Mutating a minibinder against an AAA-type ATPase domain

The target is an ATPase AAA-type core domain-containing protein from Betaproteobacteria.

Target sequence: MLIDEADVYIRQRGHDIDHNAVVASFLRTLEYFHGLLFLTTNRVNDVDDAISSRCIATIVYEPPVPEAARRIWKVLAEQFDVKLSDKLINDLVRQFDGISGRDIKELLKLSAKWCRQKEVKPSLKVFVSCSQFRGM

Starting binder sequence: NPPSVFGNLPGTTVLVLANPKDKRFANLEIRIVPYPLDSGDELEDLFEVSIRNRRTGDSEIRMVRATTKEEASRKIAAVIEDFAARQ

All structures and effects described here come from comparing computed models of the complex, and none was measured.

Round 1. If F25Y/E70M were made, predicted binding would be essentially untouched, so the starting design remains the reference. In a binder loop, Y25 rests against target L36 and I56 just as F25 does, which suggests that the shared aromatic ring does the work. On the binder's helix, M70 only grazes target L2, which E70 contacts more fully.

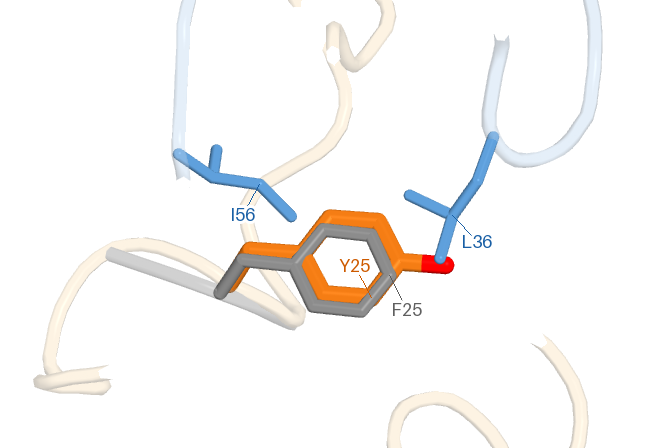
F25Y beside target L36 and I56, with the old side chain in gray, the new one in orange and target residues in blue. The close-ups each come from a single predicted structure, whose polar contacts are dashed; only those that persist from model to model count as bonds in the text.

Round 2. For the F6L/N19L/P34I/Y35M variant, predicted binding persists about unchanged. In the binder's loops, L6 lets go of target Y61, while L19 trades hydrogen bonds to the backbone of target E31 and F33 for nonpolar contacts around L30 and L37 and a backbone bond to G35. In strand 2, I34 supplies the amide hydrogen that proline lacks and forms a backbone bond with target V60, but M35 loses target A68 and R71. Gains and losses may cancel, and the reference stays.

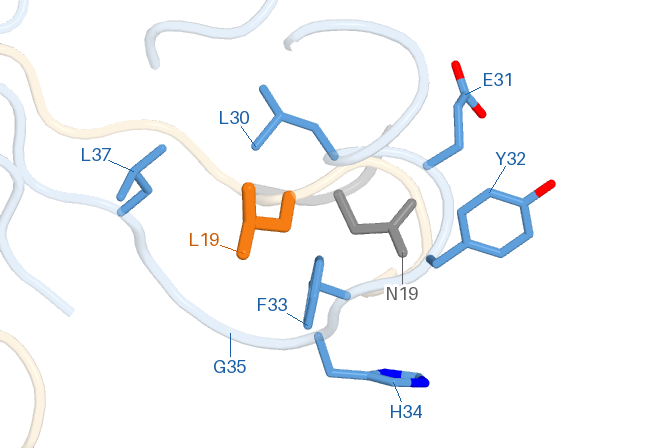
N19L beside the target stretch from L30 to L37.

Round 3. S4H/I32N/R65K/S73D, when compared with the reference, produces much looser predicted binding and is discarded. Binder loop residue H4 loses target Y61, and K65 in strand 4 loses target V75 and Q79. N32 in strand 2 keeps target I59 but leaves A57, and D73 on the helix shifts from target F38 to L2. Placing an amide and a charge beside nonpolar surface is plausibly costly, though no single mutation can be blamed.

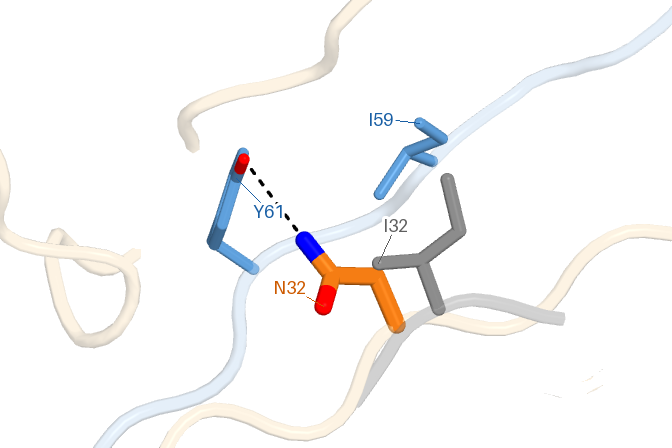
I32N near target I59 and Y61, with the old binder laid onto the new pose.

Round 4. L17V/A18P/I30V/L37E is predicted to be a wash and is not kept. In binder strand 1, the shorter V17 loses target L30, L39 and R54 but retains C55 and its backbone bond to L37. Binder P18 gives up a backbone bond to target R54, V30 preserves the contacts of I30, and loop residue E37 leaves target L76 and G101. A new salt bridge from binder K21 to target E31 may offset some of these losses.

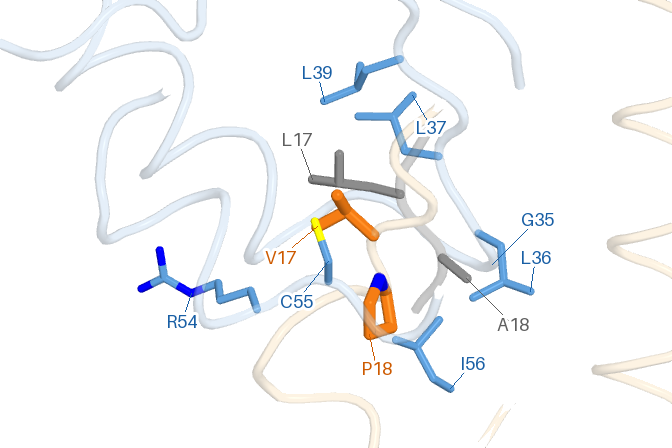
L17V and A18P with target L37, L39, R54, C55 and I56.

Round 5. Judged against the reference, I32R/L37W confers diminished predicted binding and is dropped. Binder I32 lies against target A57 and I59, whereas R32 merely brushes T58. The bulky binder W37 meets target R71 in place of L76 and G101, and binder F6 and P34 both lose target I59. Together with round 3, this suggests that position 32 prefers a hydrophobic side chain, although neither round changes it alone.

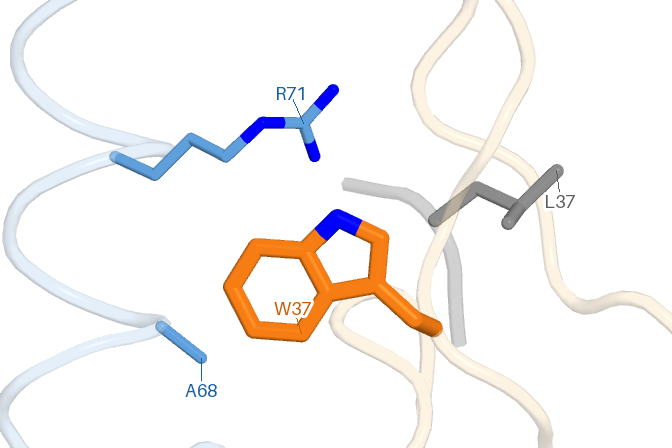
L37W near target A68 and R71, with the old binder laid onto the new pose.

Round 6. If we introduce V14I/L15I, we expect steady binding. Both residues sit in binder strand 1 and keep their backbone hydrogen bonds, to target I59 and L39 respectively. Binder I14 loses target F38, and I15 loses target T41 and V47 while holding C55. Isoleucine is well suited to a strand, and the preserved pairing may matter more than these side-chain contacts. The reference is unchanged.

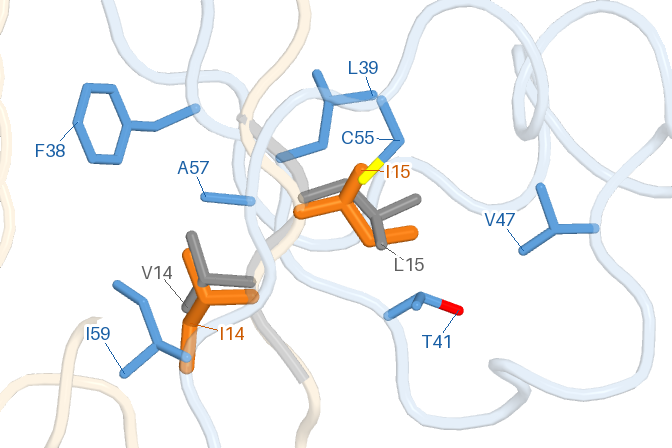
V14I and L15I with target F38, L39, T41, V47, C55 and I59.

Round 7. If V5W/F25L were made, predicted binding would be compromised, so neither is kept. Binder loop position 5 only skims target Y61 with either side chain. Binder L25 scarcely reaches target L36 and I56, which F25 covers, and farther away the salt bridge from binder E44 to target K105 disappears. Since tyrosine is tolerated in round 1, losing the aromatic ring is a plausible cause, but the tryptophan may contribute too.

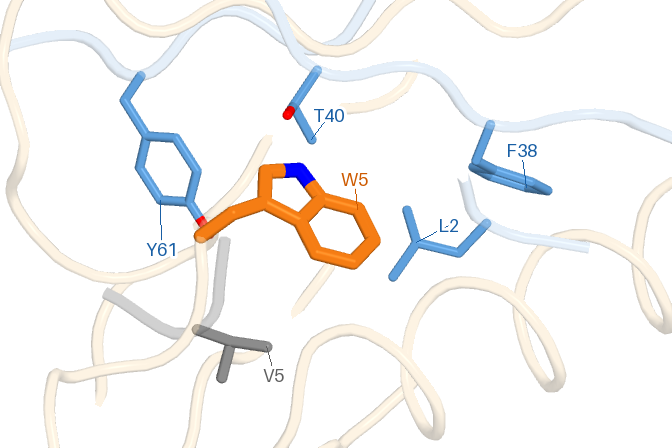
V5W near target L2, F38, T40 and Y61, with the old binder laid onto the new pose.

Round 8. For the P10A/L17F/M63F/E70M variant, modelled binding stays about level, and the reference stands. Binder F17 keeps target L30 and R54 and exchanges L39 and C55 for side-chain contact with L37. In strand 4, F63 retains target V75 but loses R71. Binder loop residue A10 has no lasting contact, and M70 again only grazes target L2. Position 17 appears to accept nonpolar side chains of quite different sizes.

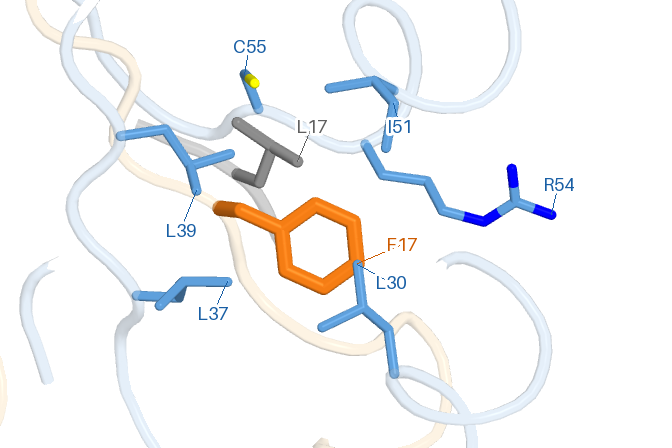
L17F among target L30, L37, L39, I51, R54 and C55.

Round 9. L15Q/P34G, when compared with the reference, produces much tighter predicted binding and becomes the new reference. Binder Q15 keeps its backbone bond to target L39 and its contact with C55, but loses T41 and V47. Binder G34 replaces proline's contacts along target I59 to Y61 with a backbone bond to V60. Binder I32 now also bonds to that residue's backbone, and V33 leans against it. Glycine may let strand 2 settle along the target strand. The bond from position 34 seems insufficient by itself, since I34 makes it in round 2 without a gain, and a role for Q15 cannot be excluded.

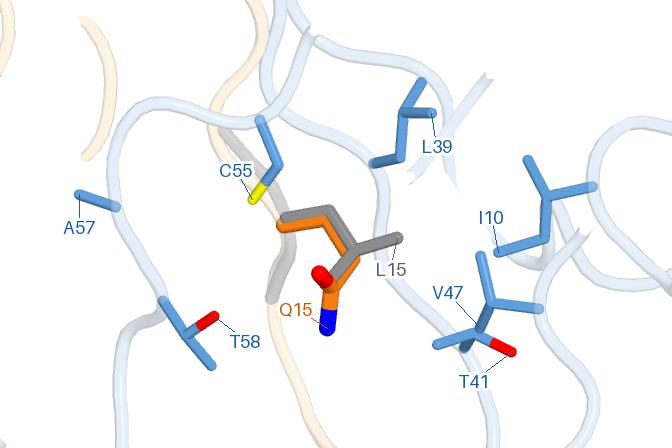
L15Q with target I10, L39, T41, V47 and C55.

Round 10. P10S/T13S/L17P/I30V is a probable wash in the models and is not carried forward. Binder S10 stays off the target, S13 adds contact with target V44, and V30 keeps target A57 but loses I56. Binder P17 nestles among target L30, L37, L39, R54 and C55 and retains a backbone bond to L37, presumably through its carbonyl. Even proline seems to supply enough nonpolar surface here.

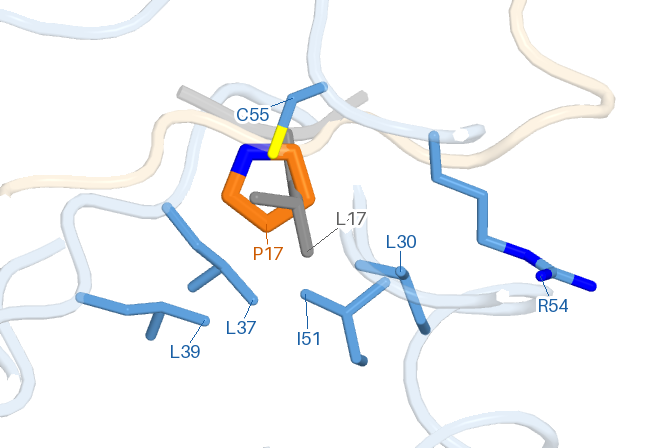
L17P among target L30, L37, L39, I51, R54 and C55.

Round 11. Judged against the reference, P10R/E48D confers no clear change in predicted binding and is not adopted. Binder position 10 still has no stable partner. In strand 3, D48 forms the same salt bridge with target R71 as E48, suggesting that negative charge matters more here than side-chain length.

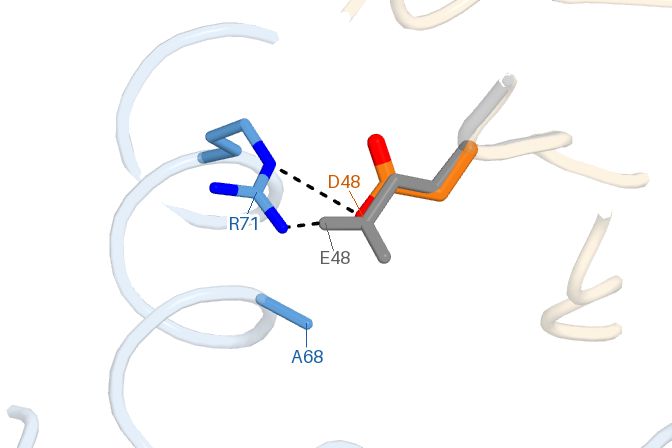
E48D beside target A68 and R71.

Round 12. If we introduce T12E/T13S/Q15L/E60V, we see tighter predicted binding, and this variant becomes the reference. Binder loop residue E12 rests on target N42, where T12 only brushed T41. In strand 1, S13 and L15 keep their backbone bonds and add target V44 and V47 respectively, while V60 in strand 4 stays clear of the target. Binder F6 also regains target Y61. A closer fit around the start of strand 1 may explain the gain, though the mutations cannot be separated. The return to leucine shows that this design can do without Q15.

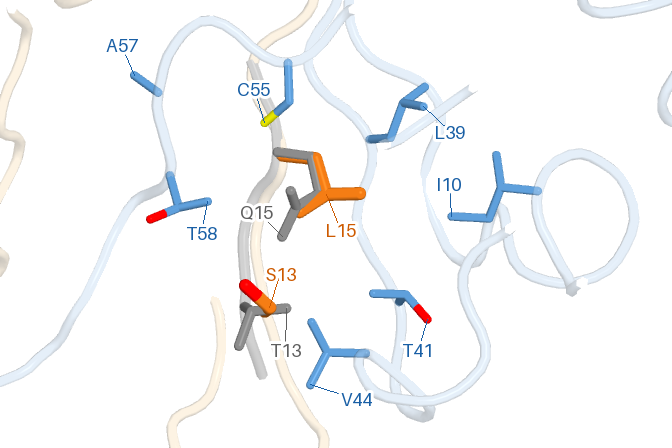
Q15L and T13S with target L39, T41, V44 and C55.

Round 13. If T56S/R65M were made, predicted binding would hardly move, so the reference holds. Binder loop position 56 does not engage the target with either residue. In strand 4, M65 lies against target Q79, which R65 only grazes in this reference, but the added contact seems to count for little.

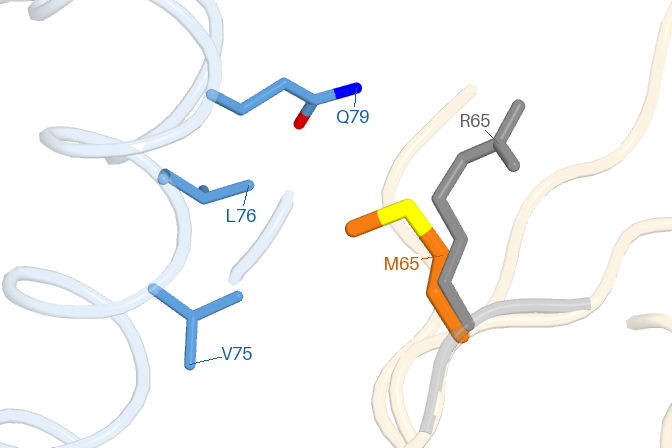
R65M near target V75, L76 and Q79.

Round 14. For the R31H/V33M/G34I/L46Y variant, predicted binding deteriorates sharply, and the set is rejected. In binder strand 2, H31 loses the salt bridge to target E62, although M33 now touches that residue. Binder I34 keeps the backbone bond to target V60 and adds I59 and Y61, while binder S4 and F6 lose their hold on Y61. In strand 3, Y46 keeps target V75 but loses I72. The lost charge pair, crowding near Y61 and a poorer fit against the target helix could each contribute.

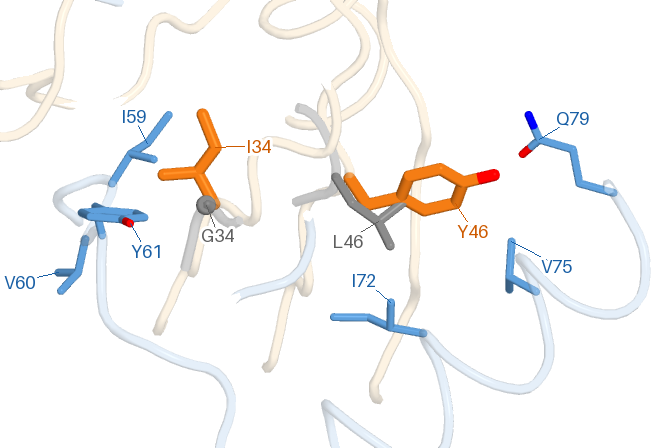
G34I and L46Y with target I59, V60, Y61, I72 and V75.

Round 15. I30V/E70F, when compared with the reference, produces roughly equivalent predicted binding and is not kept. Binder V30 holds target A57 but loses I56, and F70 makes only glancing contact with target L2. As in rounds 4 and 10, the smaller branched side chain appears adequate at position 30.

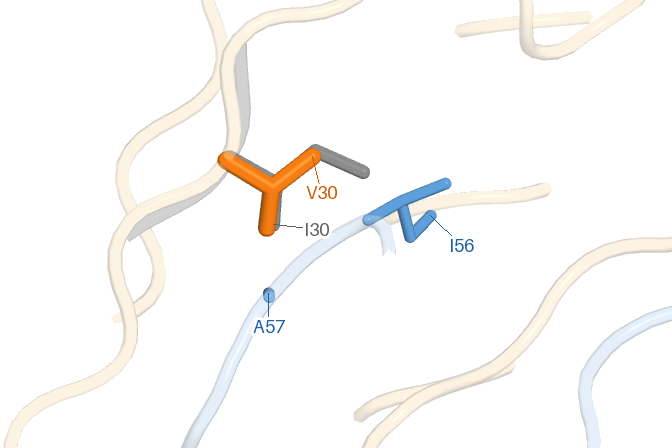
I30V beside target I56 and A57.

Round 16. V14M/E44K brings a predicted impairment and is discarded. Binder M14 reaches beyond target I59 to L2, F38, L39 and T40, yet nearby binder G11 loses its backbone bonds to target R43 and V44. The charge reversal at binder loop position 44 removes the salt bridge to target K105. Either that loss or the longer methionine disturbing the neighboring loop could be responsible, so extra contacts at one residue do not guarantee a better design.

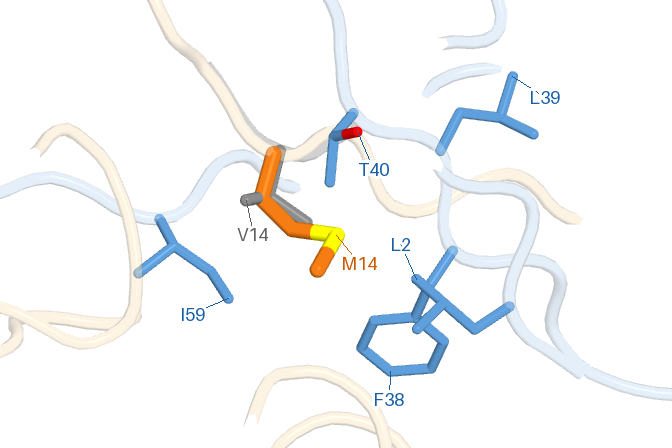
V14M among target L2, F38, L39, T40 and I59.

Round 17. Judged against the reference, E48R/E70F confers diminished predicted binding and is not adopted. Binder R48 finds a salt bridge with target E67 and touches A68, but it puts positive charge beside target R71, the former partner of E48. Binder G11 again loses its backbone bonds to the target. Because F70 only skims target L2 and is tolerated in round 15, the charge reversal is the likelier cause.

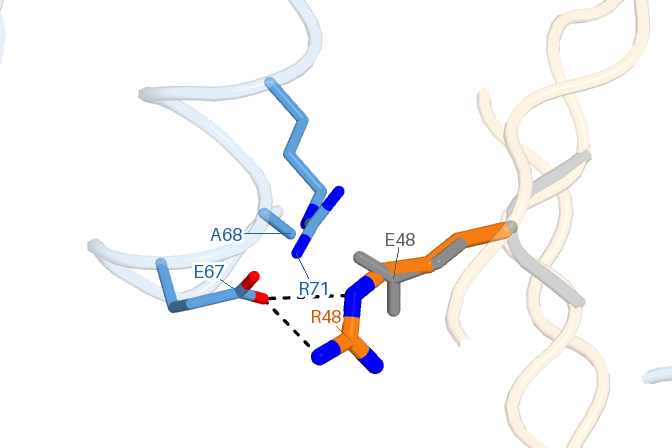
E48R beside target E67, A68 and R71.

The best design overall is the reference from round 12. It differs from the start by T12E/T13S/P34G/E60V, has a confidently modelled interface and is predicted to bind far better.

Final binder sequence: NPPSVFGNLPGESVLVLANPKDKRFANLEIRIVGYPLDSGDELEDLFEVSIRNRRTGDSVIRMVRATTKEEASRKIAAVIEDFAARQ

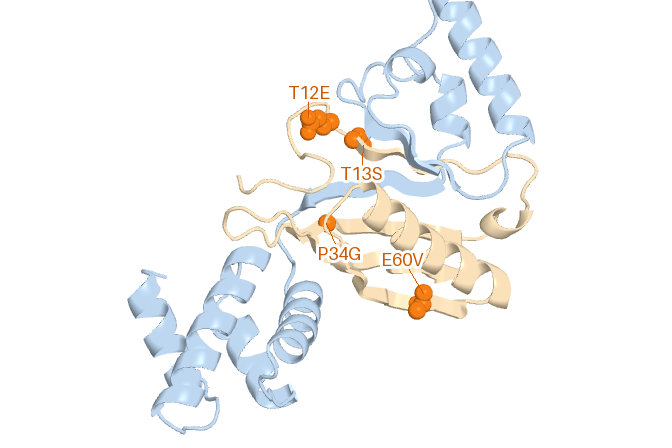
The final complex, with the target in pale blue, the binder in pale orange and the side chains that differ from the start as orange spheres.

The predictions favor a binder that pairs its backbone with the target's strands. Binder positions 13 to 17 bond to target L37, L39, T41, I56, A57 and I59, and positions 32 and 34 bond to target V60. The best designs have glycine at 34, and the top one adds E12, S13 and L15, though none of these is tested alone.

Around this pairing, the models favor valine or isoleucine at binder position 14, an aromatic ring at 25 over target L36 and I56, isoleucine at 32 against target I59, and leucine at 46 against target I72 and V75. Binder F6 covers target Y61, and the binder helix covers target L36 and F38. Charges should complement the target, with an acid at binder 48 for R71, an acid at 44 for K105 and arginine at 31 for E62. Binder position 17 accepts varied nonpolar residues, 30 accepts valine, and 10 and 70 appear permissive.

The changes to avoid, all inferred from combined mutations, are polar or charged residues at binder position 32, positive charge at 44 or 48, loss of the ring at 25, and added bulk at 33, 34 and 46 together with loss of R31.